Mutations in a Minibinder Against Peptidase E

The target is Peptidase E from a Marinimicrobia bacterium, possibly one domain of it.

Target sequence: MMEKFIIRRFLLMGIIPSLVFAHPFHVSITTFQMNPVSNNIEITLKLFSDDLEDAIHHEGLQPINLGSKNENIKSDSLIFRYLSTHLKILLDQKKYKFNWVGKEIELDITWCYLEIEDVNMFSKGIITNSIFIADYQDQLNISHFYKGKQMETLMHHKDEISGTIFFNEGDNK
Starting binder, the first current lead: DMEPSSEEWEIIKKAYAILQQYVFENPGNLDEEEFLKMIKELAKEQKASEEFAQFLIQLMRFLLKDFQ

Predicted starting complex, target first:
Amino acid sequence: MMEKFIIRRFLLMGIIPSLVFAHPFHVSITTFQMNPVSNNIEITLKLFSDDLEDAIHHEGLQPINLGSKNENIKSDSLIFRYLSTHLKILLDQKKYKFNWVGKEIELDITWCYLEIEDVNMFSKGIITNSIFIADYQDQLNISHFYKGKQMETLMHHKDEISGTIFFNEGDNK
Amino acid sequence: DMEPSSEEWEIIKKAYAILQQYVFENPGNLDEEEFLKMIKELAKEQKASEEFAQFLIQLMRFLLKDFQ
Repeated sequence: MMEKFIIRRFLLMGIIPSLVFAHPFHVSITTFQMNPVSNNIEITLKLFSDDLEDAIHHEGLQPINLGSKNENIKSDSLIFRYLSTHLKILLDQKKYKFNWVGKEIELDITWCYLEIEDVNMFSKGIITNSIFIADYQDQLNISHFYKGKQMETLMHHKDEISGTIFFNEGDNK
Repeated sequence: DMEPSSEEWEIIKKAYAILQQYVFENPGNLDEEEFLKMIKELAKEQKASEEFAQFLIQLMRFLLKDFQ
């Protein structure tokens, strides 16, 4: 399961010469990949680790201490709860449930992997992404959706947390 | 901190579209100075304030690194 996400992450991610300093921007990147063989949607989130940790604290949850020896044993479930609250996808009016696949912490970035199983054919999607928007006025959430040859991009911010995508026919391959 | 207006969010969208096109046209050969010059021209064409133009340039530089 995670091998496919990890390999695709390397293909989608350039080299990050991350400077070790506070990031001046609050940005997240979420990628949805329709897998026509499995009929699953594979979801990769690129999140700043400190933003994620702060957001979980702001929602009154336990400290998670991402990437340390003292990382909270419940960190996966706390993160999954947060992401499931702030990310929603409707495909042809059907709301889909997320499954947690795992996470990786790489410097100041936490990569989260989710999956939606058994997705019916769809021609319209509505994505709501309010990740970190309650915490930062300048939060920018970028969502990419890959389906067949089509790639669509949405931008979410405090004044526009939902966006609509219309998909082409021919998604079976 | 900076809170973009509706017009400024539209400029950010345009800038990101330029980034995506630039990456598509220059696979494996991204030049930060060349790209940021395109963003500076966009900010000028959109009559962006100096403060927003500086924010936009820094944001697009950060986003470009995801493709390097």

Structures and outcomes alike are computed, not measured: every effect on binding is inferred from how a structure prediction model scored the interface.

1. Q: Is the I12->V, K13->S, F67->G variant worth pursuing for binding?
A: Not for binding; it is predicted to be about unchanged, and the current lead stays. In the lead, K13 on the binder's first helix lies against the target's M155 and forms a salt bridge with the target's E160. S13 is short and uncharged, so that bridge goes and only a graze of M155 remains. V12, on the same helix, now rests against M155, where I12 only brushes it. F67, on the third helix, has no lasting contact with the target before or after. Small gains may offset the lost bridge, but the mutations come together and can't be separated.

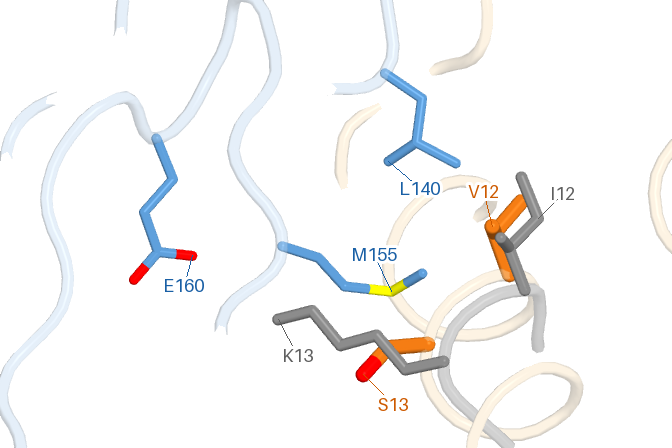
Binder mutations I12->V and K13->S near the target's L140, M155 and E160, with the old side chains gray, the new ones orange and the target's residues blue. Each close-up shows one of several predicted models, with close polar atoms joined by dashes; some don't hold up in repeat predictions, and the text doesn't count them.

2. Q: What verdict would you give Q20->N for binding the target?
A: Unfavourable; predicted binding drops sharply, and the lead stays. Q20 sits on the first helix and hydrogen-bonds to the target's T153. N20 keeps the same amide group on a side chain one carbon shorter. In the model it only skims the target's M151 and T153, the hydrogen bond is gone, and the whole binder shifts. Since this mutation is alone, the fall belongs to it. The likely reason is reach: the amide no longer extends far enough.

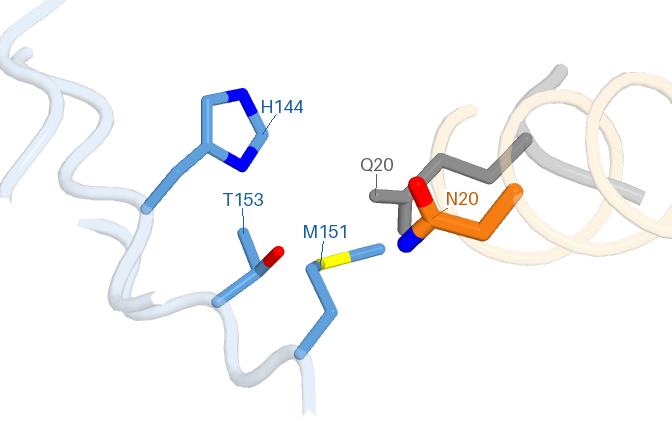
Binder mutation Q20->N beside the target's H144, M151 and T153.

3. Q: Could you kindly advise me whether L59->Y with Q68->V weakens or strengthens the grip of this binder on the target?
A: It weakens it, by a large margin in the prediction, so the lead is kept. L59, on the third helix, rests against the target's F25. Q68, at the tail end of the chain, has no lasting contact with the target. The variant's placement on the target is too uncertain to read new contacts from. Tyrosine is bulkier than leucine and carries a polar hydroxyl, which may suit this greasy spot poorly, though Q68->V is not ruled out as a contributor.

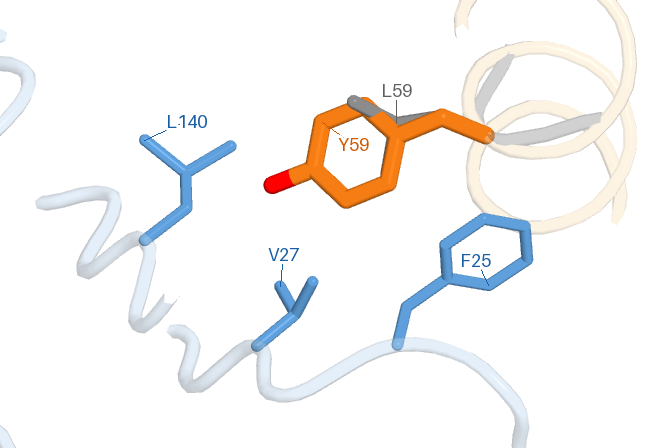
Binder mutation L59->Y, laid onto the earlier design's pose, near the target's F25, V27 and L140.

4. Q: Is the Y16->A variant worth pursuing for binding?
A: No, it is predicted to bind far worse, and the lead stays. Y16, on the first helix, lies against the target's I142, H144, T153 and M155, and hydrogen-bonds to H144. Alanine has neither the ring nor the hydroxyl, so it can offer almost none of this. The model no longer settles on a dependable position for the binder. The mutation is alone, so the loss is its own, and the likely cause is the missing bulk and polar group together.

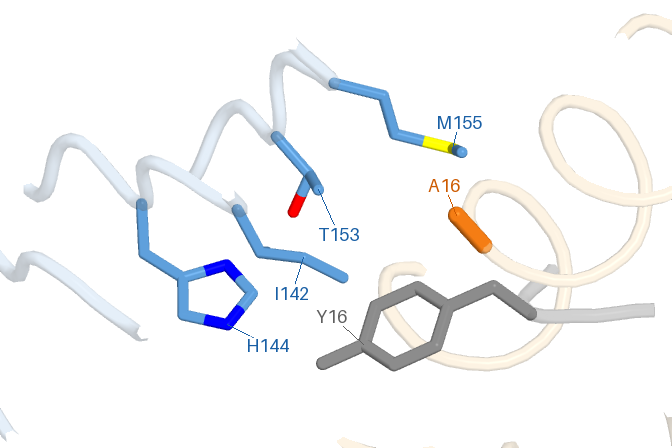
Binder mutation Y16->A near the target's I142, H144, T153 and M155.

5. Q: What verdict would you give D1->E, F62->M, K65->R for binding the target?
A: Unfavourable; predicted binding falls a long way, and the lead holds. F62, on the third helix, rests against the target's F25 and F48. D1, at the start of the chain, sits near the target's D138, which has the same charge, and D1->E keeps that charge. K65->R also keeps its charge, at a position without lasting target contact. The variant has no trustworthy pose. Losing an aromatic ring beside two target phenylalanines is a plausible cause, but the mutations are not tested apart.

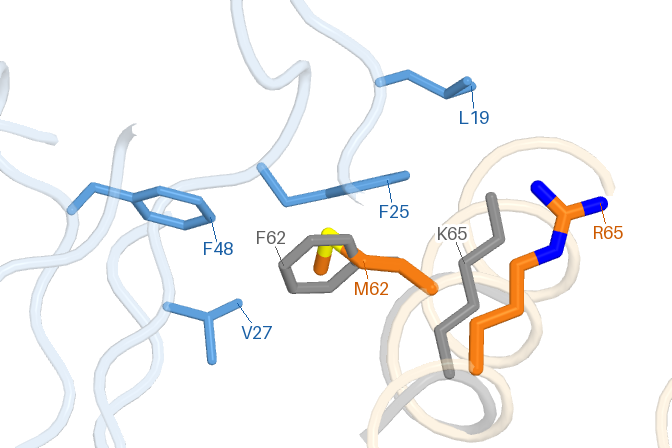
Binder mutations F62->M and K65->R, laid onto the earlier design's pose, near the target's L19, F25, V27 and F48.

6. Q: Could you kindly advise me whether I12->V, L59->Y, Q68->N weakens or strengthens the grip of this binder on the target?
A: Weakens it, and heavily, by the model's reckoning; the lead is unchanged. L59 again gives up its place against the target's F25 to a tyrosine, and again the predicted complex is too unsure to interpret. I12 only grazes the target's L140 and M155, and Q68 has no steady contact. Round 3 also pairs L59->Y with a change at Q68 and also falls far. That points towards a poor fit for tyrosine at 59, without proving it.

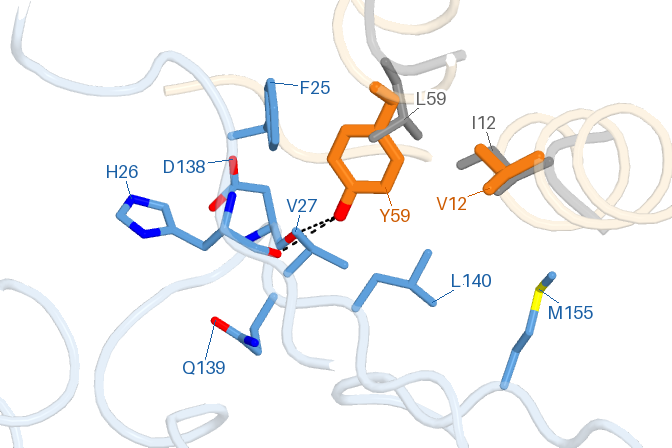
Binder mutations L59->Y and I12->V near the target's F25, H26, V27, D138, Q139, L140 and M155.

7. Q: Is the L59->I variant worth pursuing for binding?
A: Yes, it is predicted to bind better, and it becomes the current lead. I59 still rests against the target's F25 and now also meets V27. Nearby, the binder's F62 reaches V27 too, while W9 and F55 come up against the target's D138. W9 does lose its hydrogen bond to the target's H157. Isoleucine is as greasy as leucine but branched differently, and that shape may seat the third helix a little better. The mutation is alone, so the gain is its own.

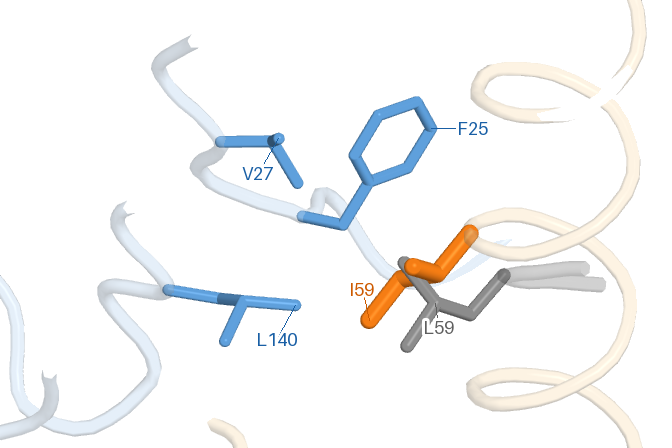
Binder mutation L59->I near the target's F25, V27 and L140.

8. Q: What verdict would you give E51->R, Q58->L, L63->E for binding the target?
A: Unfavourable; binding is predicted to go down steeply, and the lead stays. All three positions are on the third helix. R51 gains a contact with the target's F25, but L58 leaves F25 and merely skims F48. L63 rests against the target's I29 and I142; E63 keeps I29 and hydrogen-bonds to H144, yet loses I142. The binder shifts, and K13's salt bridge with the target's E160 breaks. Putting a charge among isoleucines is a likely cost, though the blame can't be divided.

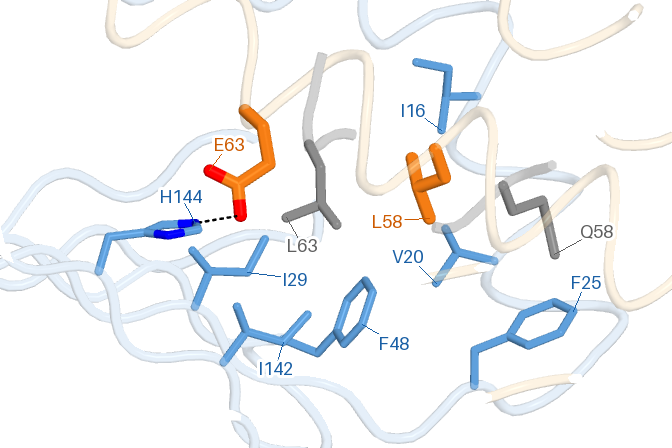
Binder mutations L63->E and Q58->L near the target's I16, V20, F25, I29, F48, I142 and H144.

9. Q: Could you kindly advise me whether Y16->N with F62->G weakens or strengthens the grip of this binder on the target?
A: It weakens it, with a large predicted loss, and the lead is kept. Y16 has its contacts with the target's I142, H144, T153 and M155; F62 touches F25, V27 and F48. Asparagine is small and polar, and glycine has no side chain at all, so both helices lose an aromatic ring. No reliable pose comes back. Round 4 shows that shrinking Y16 is costly by itself; what F62->G adds is unknown.

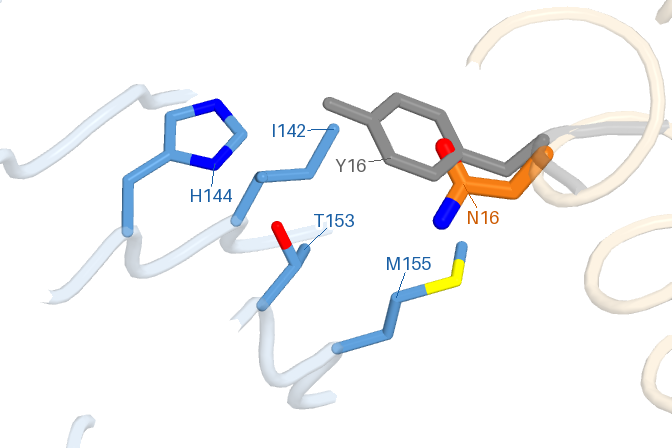
Binder mutation Y16->N, laid onto the earlier design's pose, near the target's I142, H144, T153 and M155.

10. Q: Is the I12->V, I59->E variant worth pursuing for binding?
A: No, the prediction is far worse binding, and the lead stays. I59 rests against the target's F25 and V27, both greasy. Glutamate brings a negative charge there, which neither residue can satisfy, and the model finds no firm placement. I12->V is a mild change at a position that only grazes the target, and it sits in the roughly neutral variant of round 1. The charge at 59 is therefore the likelier culprit, though the two are not separated.

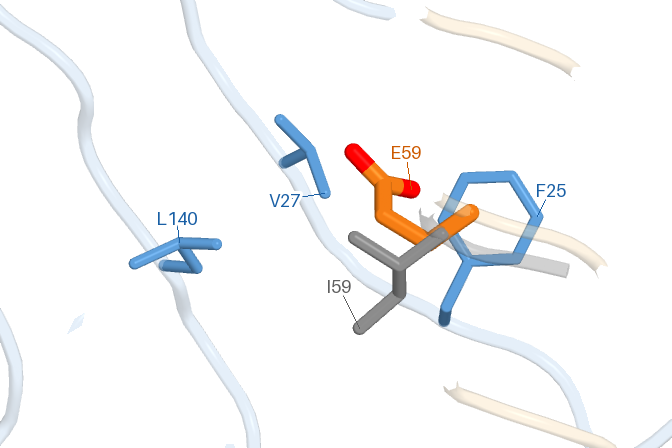
Binder mutation I59->E, laid onto the earlier design's pose, near the target's F25, V27 and L140.

11. Q: What verdict would you give Y16->F with F62->L for binding the target?
A: Unfavourable; predicted binding drops far, and the lead holds. F16 keeps the ring but lacks the hydroxyl, so it cannot make the side-chain hydrogen bond that Y16 makes to the target's H144. L62 stays greasy but loses the ring that lies against the target's F25, V27 and F48. With no dependable pose, the new contacts are unknown. Either loss could matter, and this round cannot say which does.

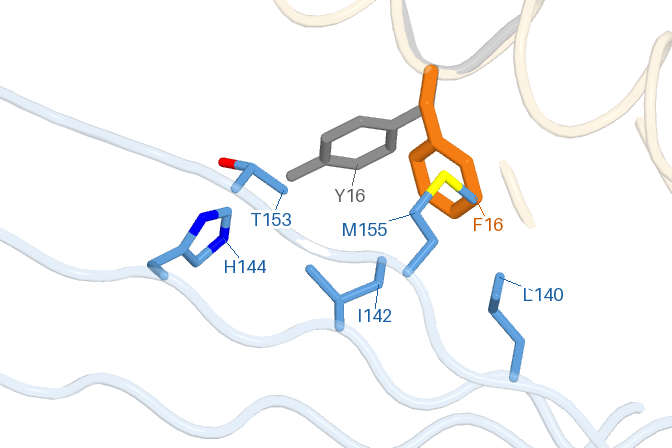
Binder mutation Y16->F, laid onto the earlier design's pose, near the target's L140, I142, H144, T153 and M155.

12. Q: Could you kindly advise me whether M2->Q, K13->E, Y16->F weakens or strengthens the grip of this binder on the target?
A: Weakens it, again by a wide predicted margin, and the lead is unchanged. This time the pose is readable. F16 still lies against the target's I142, T153 and M155, but its contacts with H144 are gone. E13 still touches M155, but it has the same charge as the target's E160, so the salt bridge cannot form. Position 2, in the opening loop, grazes Q137 and D138 either way. On the third helix, D66 trades its salt bridge with the target's K46 for a hydrogen bond to H144. Lost polar pairing is the likely theme, with the shares unknown.

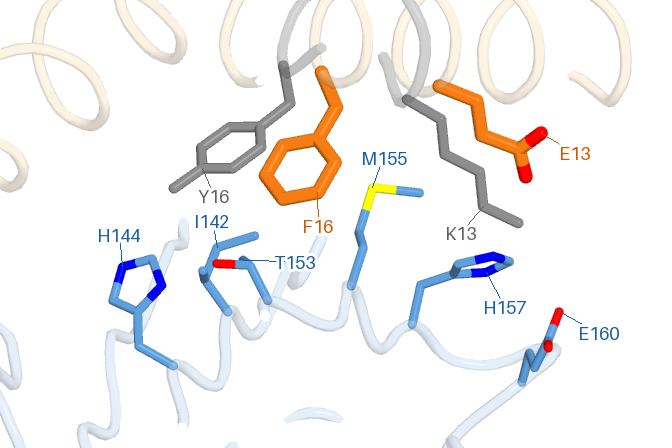
Binder mutations Y16->F and K13->E near the target's I142, H144, T153, M155, H157 and E160.

13. Q: Is the F55->Y, D66->E variant worth pursuing for binding?
A: Yes, it is predicted to bind better, and it takes over as the current lead. Both positions are on the third helix. Y55 keeps F55's contacts with the target's F25 and D138 and adds a hydrogen bond to D138. E66 keeps the negative charge, the salt bridge with the target's K46 and the contact with I29. I59 lets go of V27, a small cost. The new hydrogen bond is a sensible explanation, but the mutations arrive together and share the credit.

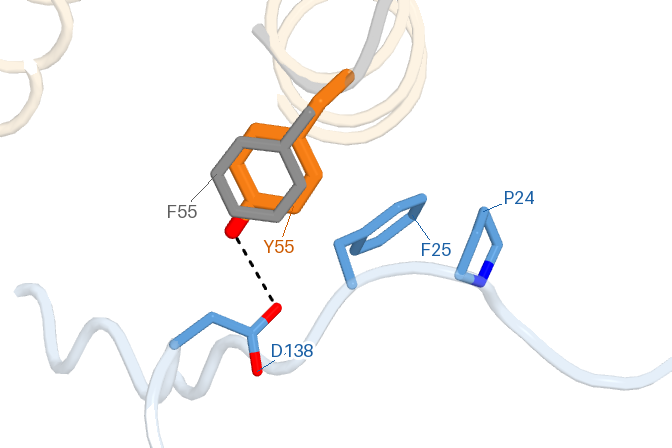
Binder mutation F55->Y near the target's P24, F25 and D138.

14. Q: What verdict would you give Q54->E, Q58->L, I59->L for binding the target?
A: Favourable; predicted binding goes up, and this is the new current lead. L58 rests against the target's P24 and F25, as Q58 does, but with a greasy side chain in place of a polar one. L59 touches F25 and regains V27. So leucine returns to position 59, now among different neighbours. E54 has no lasting contact with the target, like Q54. Better greasy matching around F25 may explain the gain, though no single mutation can claim it.

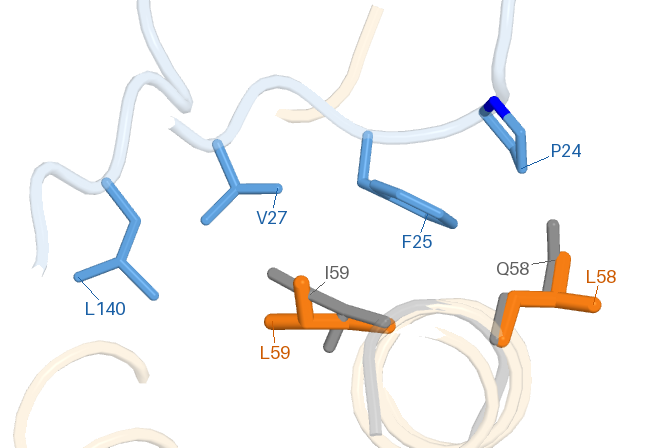
Binder mutations Q58->L and I59->L near the target's P24, F25, V27 and L140.

15. Q: Could you kindly advise me whether Y16->W, F62->W, L63->G weakens or strengthens the grip of this binder on the target?
A: It weakens it, and the predicted loss is large; the lead stays. W16 keeps the target's I142 and M155 but loses H144, with its hydrogen bond, and T153. W62 holds F25 and V27 and picks up I29, but leaves F48. G63 has no side chain to meet I142. Tryptophan is aromatic but larger, so it may not fit where tyrosine and phenylalanine do. The three effects remain tangled.

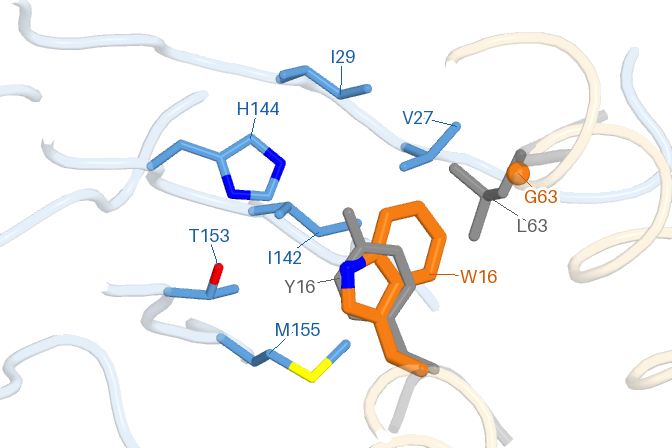
Binder mutations Y16->W and L63->G near the target's V27, I29, I142, H144, T153 and M155.

16. Q: Is the E3->N, F62->L variant worth pursuing for binding?
A: No, it is predicted to bind worse, a plain loss, and the lead holds. N3, in the opening loop, actually gains hydrogen bonds to the target's Q137 and K158, and P4's backbone adds one to K158. L62, however, keeps only F25, losing V27 and F48. Around it, L59 also leaves V27, L58 leaves P24, and Y55 no longer rests against D138. The smaller, ringless side chain at 62 may loosen this patch, but the pair is not split.

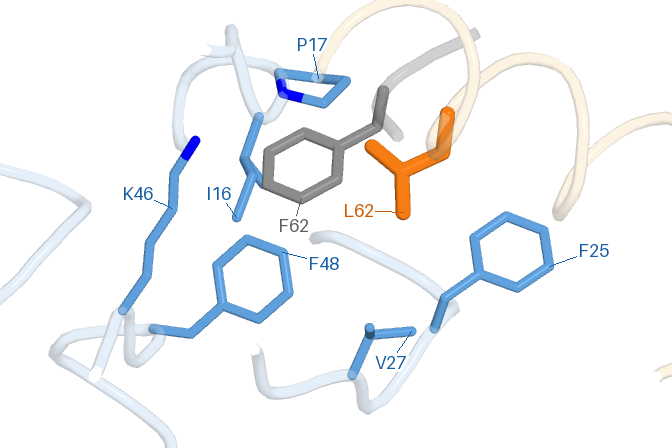
Binder mutation F62->L near the target's I16, P17, F25, V27, K46 and F48.

17. Q: What verdict would you give F62->M with E66->N for binding the target?
A: Unfavourable; predicted binding falls far, and the lead stays. F62 touches the target's F25, V27 and F48, and E66 pairs with K46 while lying against I29. Methionine has no ring, and asparagine has no charge with which to hold the lysine. The pose is too uncertain to show what replaces these contacts. Both losses are plausible causes, and they can't be told apart here.

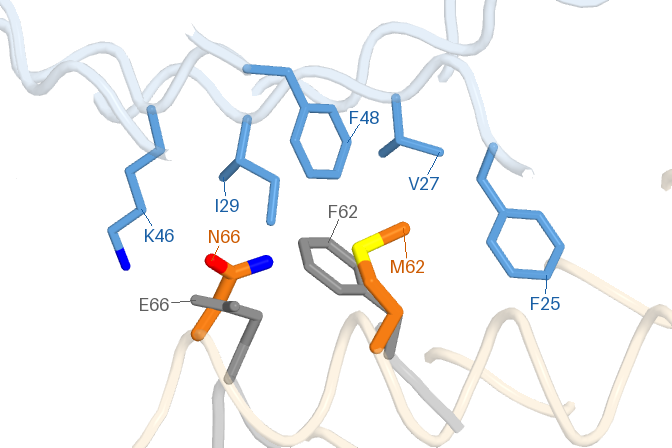
Binder mutations F62->M and E66->N near the target's F25, V27, I29, K46 and F48.

The overall best is the lead from round 14, predicted to bind far better than the start. It differs by Q54->E, F55->Y, Q58->L and D66->E; position 59 ends as leucine, as it began.

Final binder: DMEPSSEEWEIIKKAYAILQQYVFENPGNLDEEEFLKMIKELAKEQKASEEFAEYLILLMRFLLKEFQ

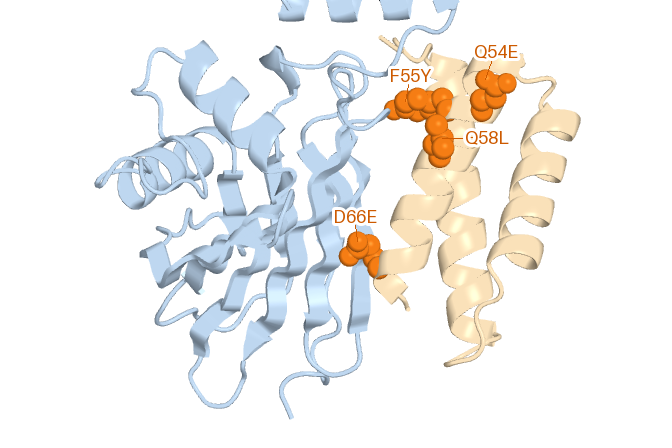
The whole final complex, with the target pale blue, the binder pale orange and the side chains that differ from the start shown as orange spheres.

Q: So what does this target want from a binder?
A: The predictions favor two helices with different jobs. On the first, keep Y16, whose ring and hydroxyl both meet the target; alanine alone is costly, and every other replacement sits in a losing variant. Keep Q20, since even asparagine falls short. A positive K13 suits the target's E160, although serine appears in a roughly neutral variant.

On the third helix, place greasy side chains around the target's F25 and V27. Leucine or isoleucine works at 59, while variants with tyrosine or glutamate there fare badly. Leucine at 58 belongs to the best design but also to a losing variant, so its value depends on its surroundings. Phenylalanine at 62 and leucine at 63 look worth keeping, though their replacements are never tested alone. Tyrosine at 55 can reach D138, and an acid at 66 suits K46.

Avoid charge in the greasy patch, lost aromatic rings, and polar side chains too short to reach their partners.